# Shaping a Minibinder Against a DUF4352 Protein

A tyrosine on a surface loop marks the binding site of this target, a DUF4352 domain-containing protein from Phyllobacteriaceae. The site is built largely of loops, with aromatic rings set among polar and charged groups, and a helical minibinder of 74 residues lies across it.

Target sequence: MRIFGPAGFSSTRFFFTPGRFCRAALLALLPLTALDARAEQQLVWATGAYSFSDERGGFRITGASGIGTKEDPLVITEELNSATPVTLAIRTTRPIQPFGKAGDFANGLMYMRIDVLNNSGQAWVEFQFELQEILDQPSVFGDGLSFDQRNKTPENIWSSSYADFDRNFEPYDRLLFKNGKIDPLKTASFYFLITDYTPRWTFYLVQDPRIPSS

Starting binder sequence: MTLREWIKELNDATHIERKEMFDALDVELAEDVLNGFEEVIESDDYDDQEKEYLRILQHHIEDIYERLKEAENQ

The two are predicted to dock like this:
Amino acid sequence: MRIFGPAGFSSTRFFFTPGRFCRAALLALLPLTALDARAEQQLVWATGAYSFSDERGGFRITGASGIGTKEDPLVITEELNSATPVTLAIRTTRPIQPFGKAGDFANGLMYMRIDVLNNSGQAWVEFQFELQEILDQPSVFGDGLSFDQRNKTPENIWSSSYADFDRNFEPYDRLLFKNGKIDPLKTASFYFLITDYTPRWTFYLVQDPRIPSS
Amino acid sequence: MTLREWIKELNDATHIERKEMFDALDVELAEDVLNGFEEVIESDDYDDQEKEYLRILQHHIEDIYERLKEAENQ
């Protein structure tokens, strides 16, 4: 029986159980707890033989799937909050074996799709990717990590929002998408192949949206 | 050295050793390794995904070979 009202401040049982406080407080606390737990569980995303992390900041991963084959590419969904370059950290979660089966081994052959939400408030007129074997050091030809270095017109490089791309191995491994744009609050997809003939336990993908010059 | 021997060494190597293997390619070794790809790819020893990796590896070594040949001509 509940005979005391919420406004019925019985005093001596203040803060504690002034009437309906107990029940209302319990109900109110459950939603907050659920929100906190949900927010904390999205720091590292594992799929296939890899994990993906937004630990370097400036963006948020919202999903990861696939094993990295052409038919089942690694799909990373992301939200970028500015036009400042952001770095995706990629680590192995399975043994490294160049001739290993996708999903069971980190084999250095990764078909990828990056799906990006532009939450920066600015239009992005170009979008560049850069591979790094060592953080903050762009990948060069001799380190084995590249954007599918042999195929000049590969069927595996495209974007939903940019008509053209430049794939470069010199001086650095970069992939520039151009002749297009991603407006604020729009999404875009980028599809490419990453190859690494000397796979290691971690590497990085820098994502560098470009605003109009000036 | 044959491609199959080279692949076995590559697959058994550490990260540093793999870099050293590619750095050690000269014109003669690259030719020996490249000559093996068609036979290996046509064999039943590898599944479809492994054969895709072999094709990508072949293209990578072809790039190294072309750079080595260009350096000889200078």

All structures and binding effects here are computed, and none is measured. Each variant makes one mutation in the reference, the best design so far. The target residues discussed, including that tyrosine, Y197, are numbered 96 and above; lower numbers belong to the binder.

## The face of helix 4

We begin with D63L, on binder helix 4, where the aspartate lies against target R150 and forms a salt bridge with it. Predicted binding improves greatly over the starting design. The leucine rests on target F141 and Q149, while binder E52 takes up a salt bridge with R150 and H59 gains a hydrogen bond to the Q149 backbone. Covering an aromatic ring probably suits this position better than a charge does, especially when another residue can pair with R150. D63L is carried forward.

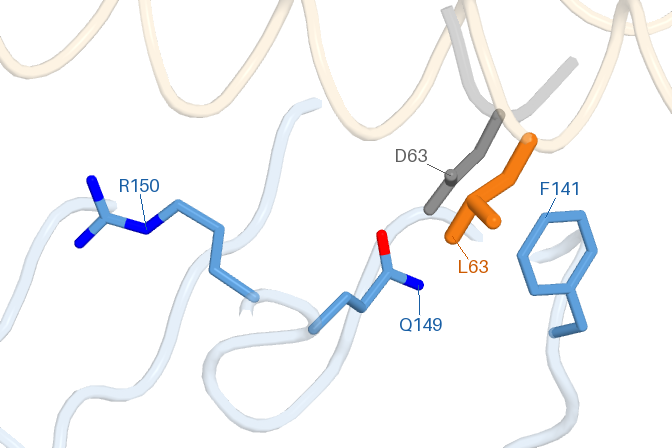
D63L with target F141, Q149 and R150, showing the old side chain in gray, the new one in orange and target residues in blue. Throughout, dashed lines are the polar contacts of just the one model drawn; the discussion ignores those that don't recur across predictions.

H60Y, a turn away, replaces a histidine that touches target F141, Q149 and Y197 and hydrogen-bonds to Q149. As a result of the mutation, predicted affinity is neither gained nor lost. Tyrosine gives up Q149 but keeps both aromatic neighbours, which may be what matters most here. The reference retains H60.

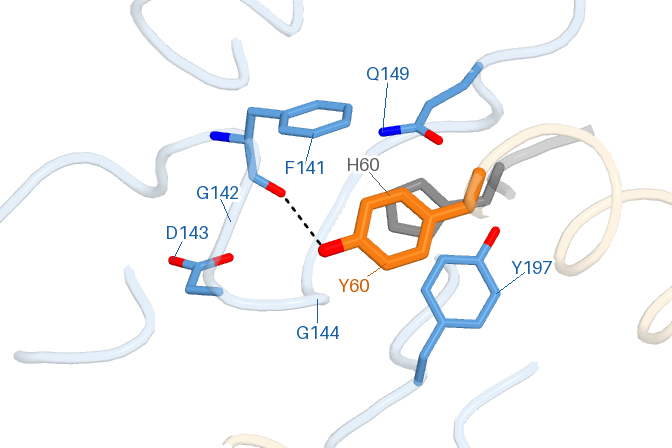
H60Y among target F141, D143, Q149 and Y197.

Binder Y53 sits against target P98, F99, L109 and Y197, with hydrogen bonds to the backbone of N107 and D196. Y53M is predicted to render the binder neither more nor less potent. Methionine still covers P98, F99 and L109, and a backbone hydrogen bond to Y197 appears as the old bonds disappear. A flexible nonpolar chain seems an adequate substitute, but Y53 stays.

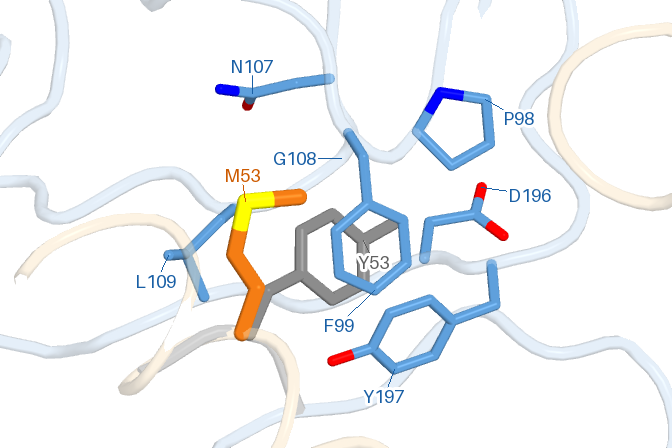
Y53M with target P98, F99, N107, L109, D196 and Y197.

## Helix 1 and the aromatic patch

On helix 1, binder L10 only grazes target F99 and Y197. With L10Y, predicted binding improves over the reference. The tyrosine ring settles against P98, F99 and Y197, and the residue hydrogen-bonds to the Y197 backbone; next door, binder N11 gains hydrogen bonds to target Q97. The longer side chain probably fills spare room while bringing a hydroxyl within reach of the loop. The reference now carries D63L and L10Y.

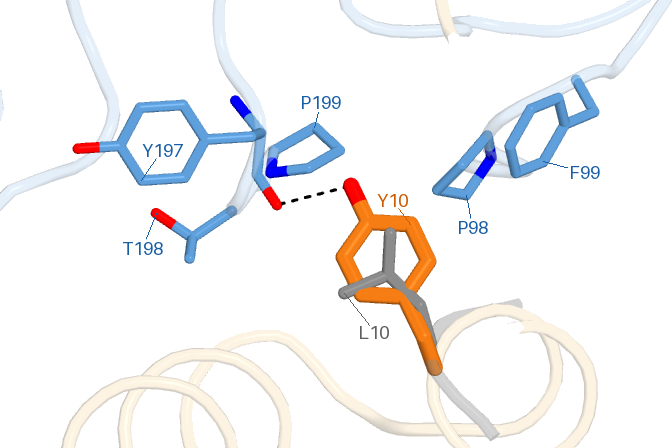
L10Y between target P98 and F99 and the stretch from Y197 to P199.

H60Y returns in this new background, where the histidine contacts target F141 and Y197 and hydrogen-bonds to Q149 and Y197. The result is no gain or loss in computed affinity. Tyrosine again touches both rings, and this time bonds to the F141 backbone. One polar arrangement appears to compensate for the other, and the histidine is kept.

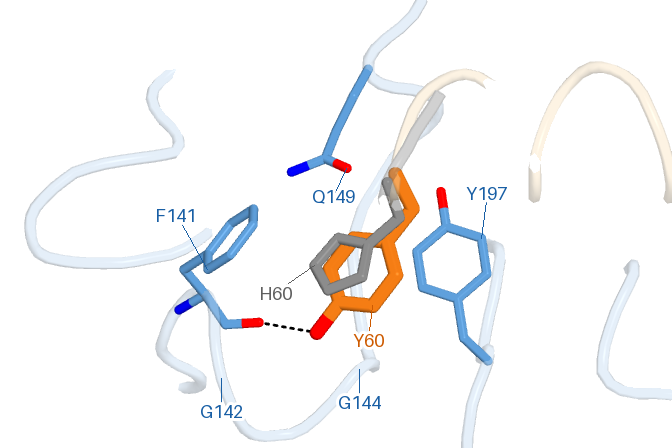
H60Y beside target F141, G142, G144, Q149 and Y197.

Y46F removes the hydroxyl from a binder loop residue that leans on target F99. It leaves the binder about as potent in the prediction. Phenylalanine has no lasting contact with the target, suggesting that the original one contributes little. The reference is unchanged.

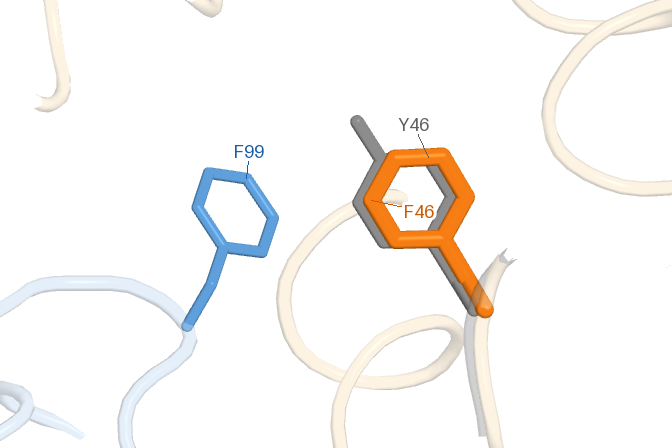
Y46F near target F99.

Y10F makes the same chemical change at the tyrosine that touches target P98, F99 and Y197 and bonds to the Y197 backbone. Predicted binding deteriorates sharply versus the reference. Phenylalanine still meets P98 and Y197, but the hydrogen bond and the F99 contact are gone. Since both leucine and phenylalanine fall short of tyrosine, the hydroxyl probably matters, as a bonding partner and perhaps as a way to position the ring. Y10 stays.

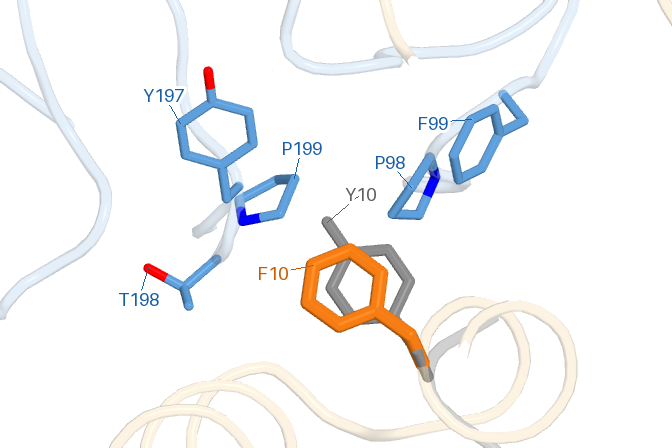
Y10F with target P98, F99, Y197, T198 and P199.

## Helix 2 and the approach to helix 4

H15Q alters a helix 2 residue that lies against target T198 and R200 and hydrogen-bonds to the T198 backbone. Modelled affinity is neither gained nor lost as a result. Glutamine preserves these interactions and adds a hydrogen bond to target E133. An extra polar bond may bring little when both partners must shed water to form it. H15 is retained.

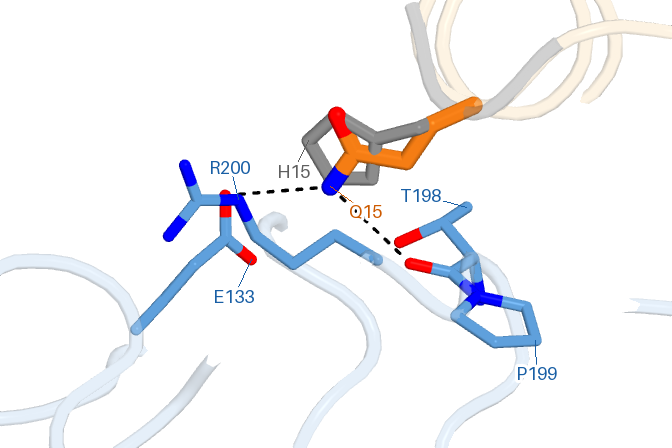
H15Q alongside target E133, T198, P199 and R200.

D47N neutralizes a binder loop residue that has no persistent partner on the target. The mutation makes the binder neither more nor less potent in the calculation. Asparagine also stays clear of the target, so this charge probably has little bearing on the interface. The reference keeps D47.

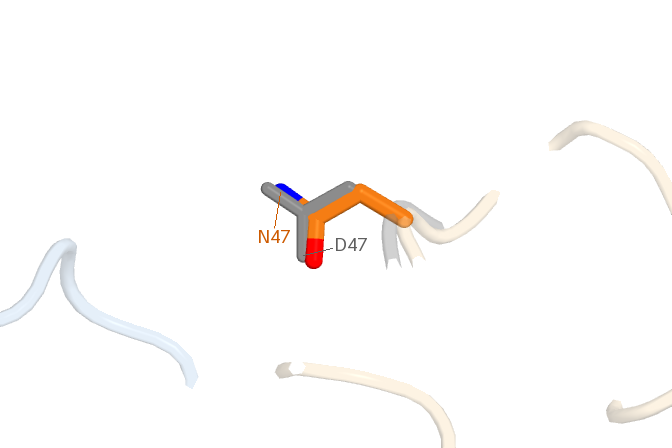
D47N, with no target residue near enough to be drawn.

On helix 4, binder E50 rests against target F99. With E50V, predicted binding holds steady versus the reference. Valine touches the same ring, which suggests that the contact needs only some hydrocarbon surface, something both side chains offer. The mutation is not carried forward.

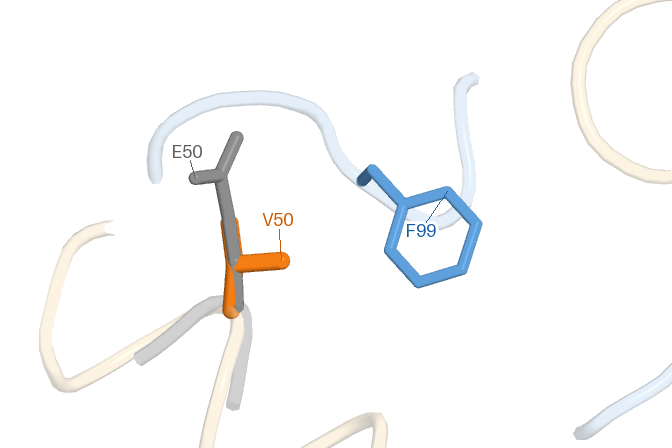
E50V next to target F99.

## Around target Q97, P98 and T198

R18H shortens a helix 2 side chain that lies across target P98 and T198. As a result, predicted affinity is lost. Histidine keeps both contacts and adds P199, while hydrogen bonds shift elsewhere: binder Y53 trades the target's D196 backbone for that of N107, and H60 loses its bond to Y197. A compact ring may fit less comfortably than a long, flexible arginine, so R18 stays.

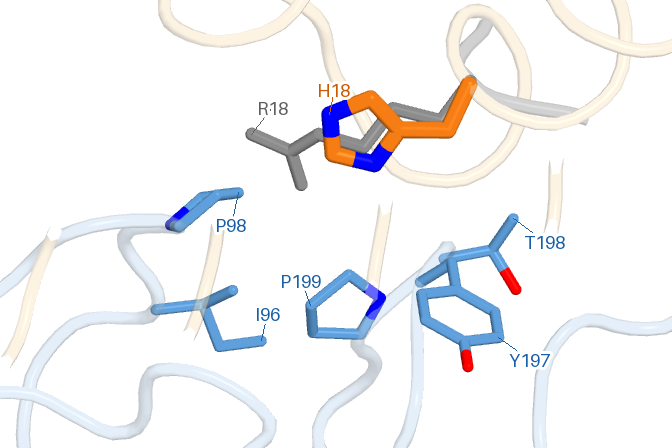
R18H with target I96, P98, Y197, T198 and P199.

Binder N11, on helix 1, holds target Q97 through backbone and side-chain hydrogen bonds. N11S renders the binder no more and no less potent in the prediction. Serine keeps only the backbone bond, so the one made by the asparagine amide appears dispensable. The reference remains as it is.

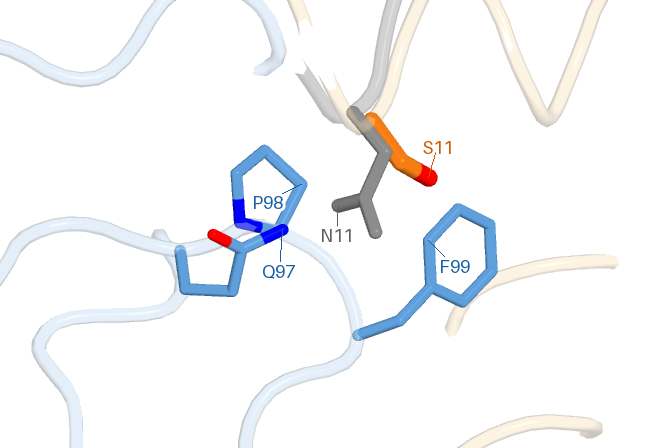
N11S beside target Q97, P98 and F99.

R18L puts a branched hydrocarbon in place of the arginine spanning target P98 and T198. Computed binding deteriorates versus the reference. Leucine reaches only T198, and the binder also loses the N11 bonds to Q97 and the E52 salt bridge to R150. Lost reach or lost charge could be responsible, and the variant is set aside.

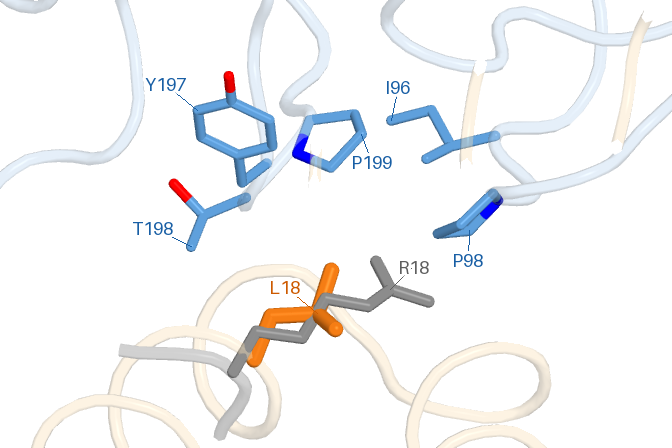
R18L near target I96, P98, Y197, T198 and P199.

## Helices 2 and 4 on the flanks of target Y197

L63V trims the helix 4 leucine that contacts target F141 and Q149. Predicted affinity neither rises nor falls as a result. Valine lets go of Q149 but remains on F141, supporting the idea that nonpolar contact with this ring is what the position needs. L63 is retained.

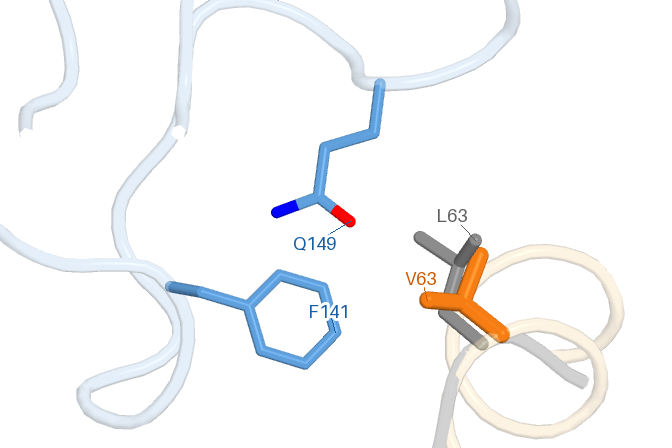
L63V with target F141 and Q149.

Binder F22, on helix 2, presses against target Y197 and T198. F22S is predicted to render the binder far less potent. Serine makes no sustained contact with the target, and binder Y10 also loses touch with F99. Removing the ring probably leaves a gap beside Y197 and loosens the surrounding fit. F22 stays.

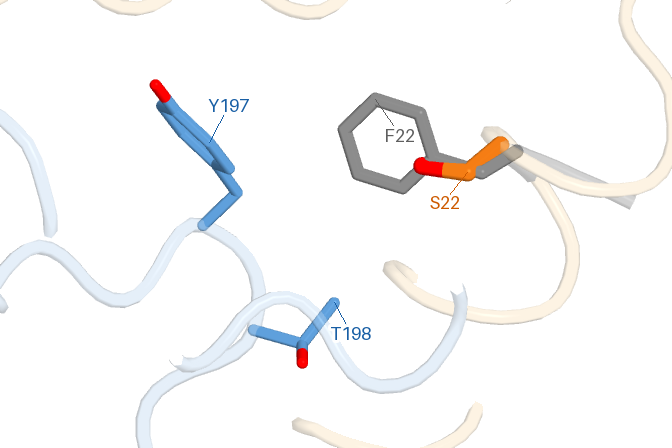
F22S facing target Y197 and T198.

R18F offers a large aromatic ring where the arginine meets target P98 and T198. Modelled binding declines versus the reference. Phenylalanine spreads over I96, P98, T198 and P199, but the binder loses the hydrogen bonds from N11 to Q97 and from K19 to the D143 backbone. Histidine, leucine and phenylalanine all lack arginine's length and dependable positive charge, although the contacts do not settle which property matters. The arginine is kept.

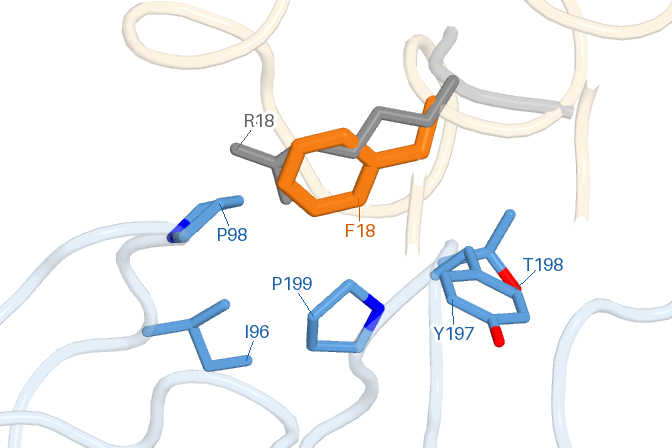
R18F among target I96, P98, Y197, T198 and P199.

F22Y adds a hydroxyl to the ring lying against target Y197 and T198. The mutation results in a loss of predicted affinity. Tyrosine keeps the same neighbours, but the hydrogen bonds from binder K19 to the D143 backbone and from H60 to Y197 disappear. The hydroxyl may crowd the site or be poorly satisfied there, though its own contacts do not explain the loss. The reference keeps F22.

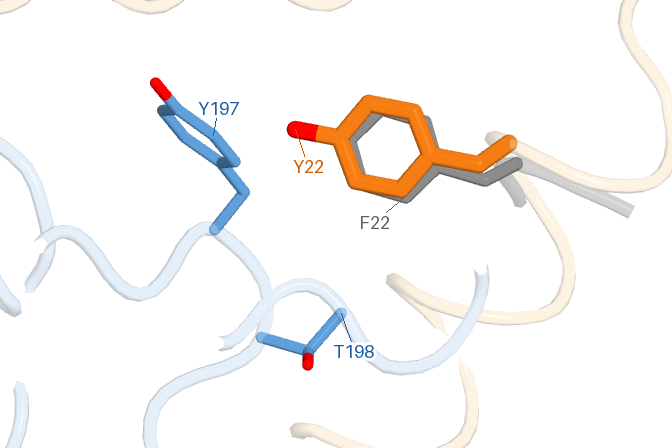
F22Y beside target Y197 and T198.

On helix 4, binder I56 contacts target R150 and T195. I56H renders the binder more potent in the prediction. Histidine leaves T195, lies against L109, R150 and Y197, and makes a backbone hydrogen bond with Y197, which binder L57 now touches too. A closer fit around that tyrosine probably outweighs the losses, which include the E52 salt bridge to R150. The backbone bond alone is unlikely to explain the gain, since isoleucine also forms it in some variants. I56H is carried forward.

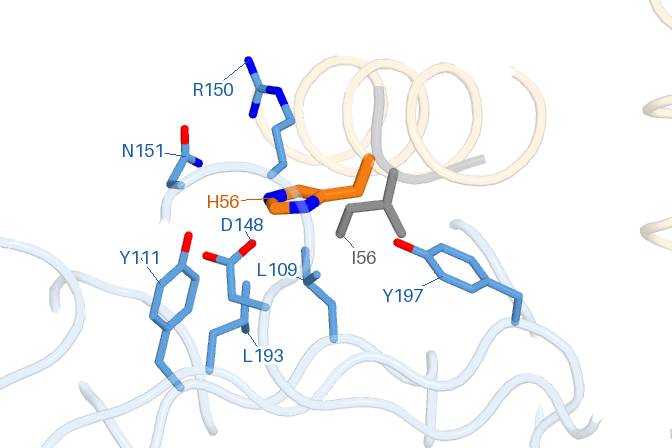
I56H with target L109, Y111, R150, L193 and Y197.

## The whole interface

The best design combines L10Y, I56H and D63L. Its predicted binding is far better than that of the starting design, and its interface is modelled with confidence.

Final binder sequence: MTLREWIKEYNDATHIERKEMFDALDVELAEDVLNGFEEVIESDDYDDQEKEYLRHLQHHIELIYERLKEAENQ

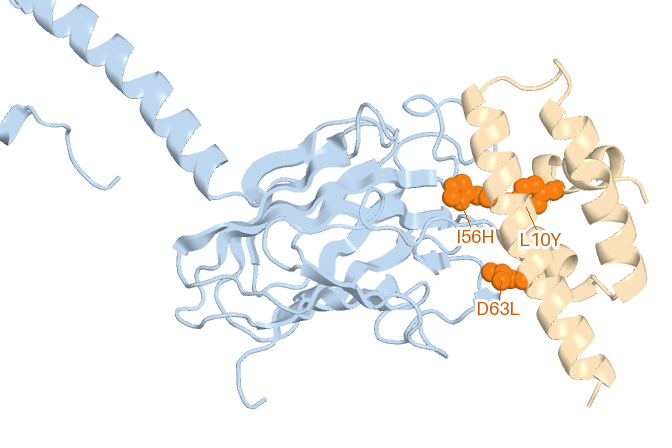
The final complex, with the target in pale blue, the binder in pale orange and the side chains that differ from the start as orange spheres.

The predictions favor a binder that surrounds target Y197 and covers nearby P98 and F99. Binder position 10 does best with tyrosine, whose ring fits against these residues while it hydrogen-bonds to the target backbone. Position 22 prefers a plain phenyl ring, position 56 favors histidine over isoleucine, and position 18 favors arginine lying across P98 and T198. At position 63, a nonpolar side chain such as leucine or valine suits target F141.

The predictions argue against removing the hydroxyl at 10, adding one or losing the ring at 22, replacing R18 with a ring or a shorter hydrocarbon, and keeping aspartate at 63 for its salt bridge. They tolerate the individual substitutions tried at 11, 15, 46, 47, 50, 53 and 60. Overall, they favor close packing on the target's aromatic rings, with polar groups placed where the target offers a partner.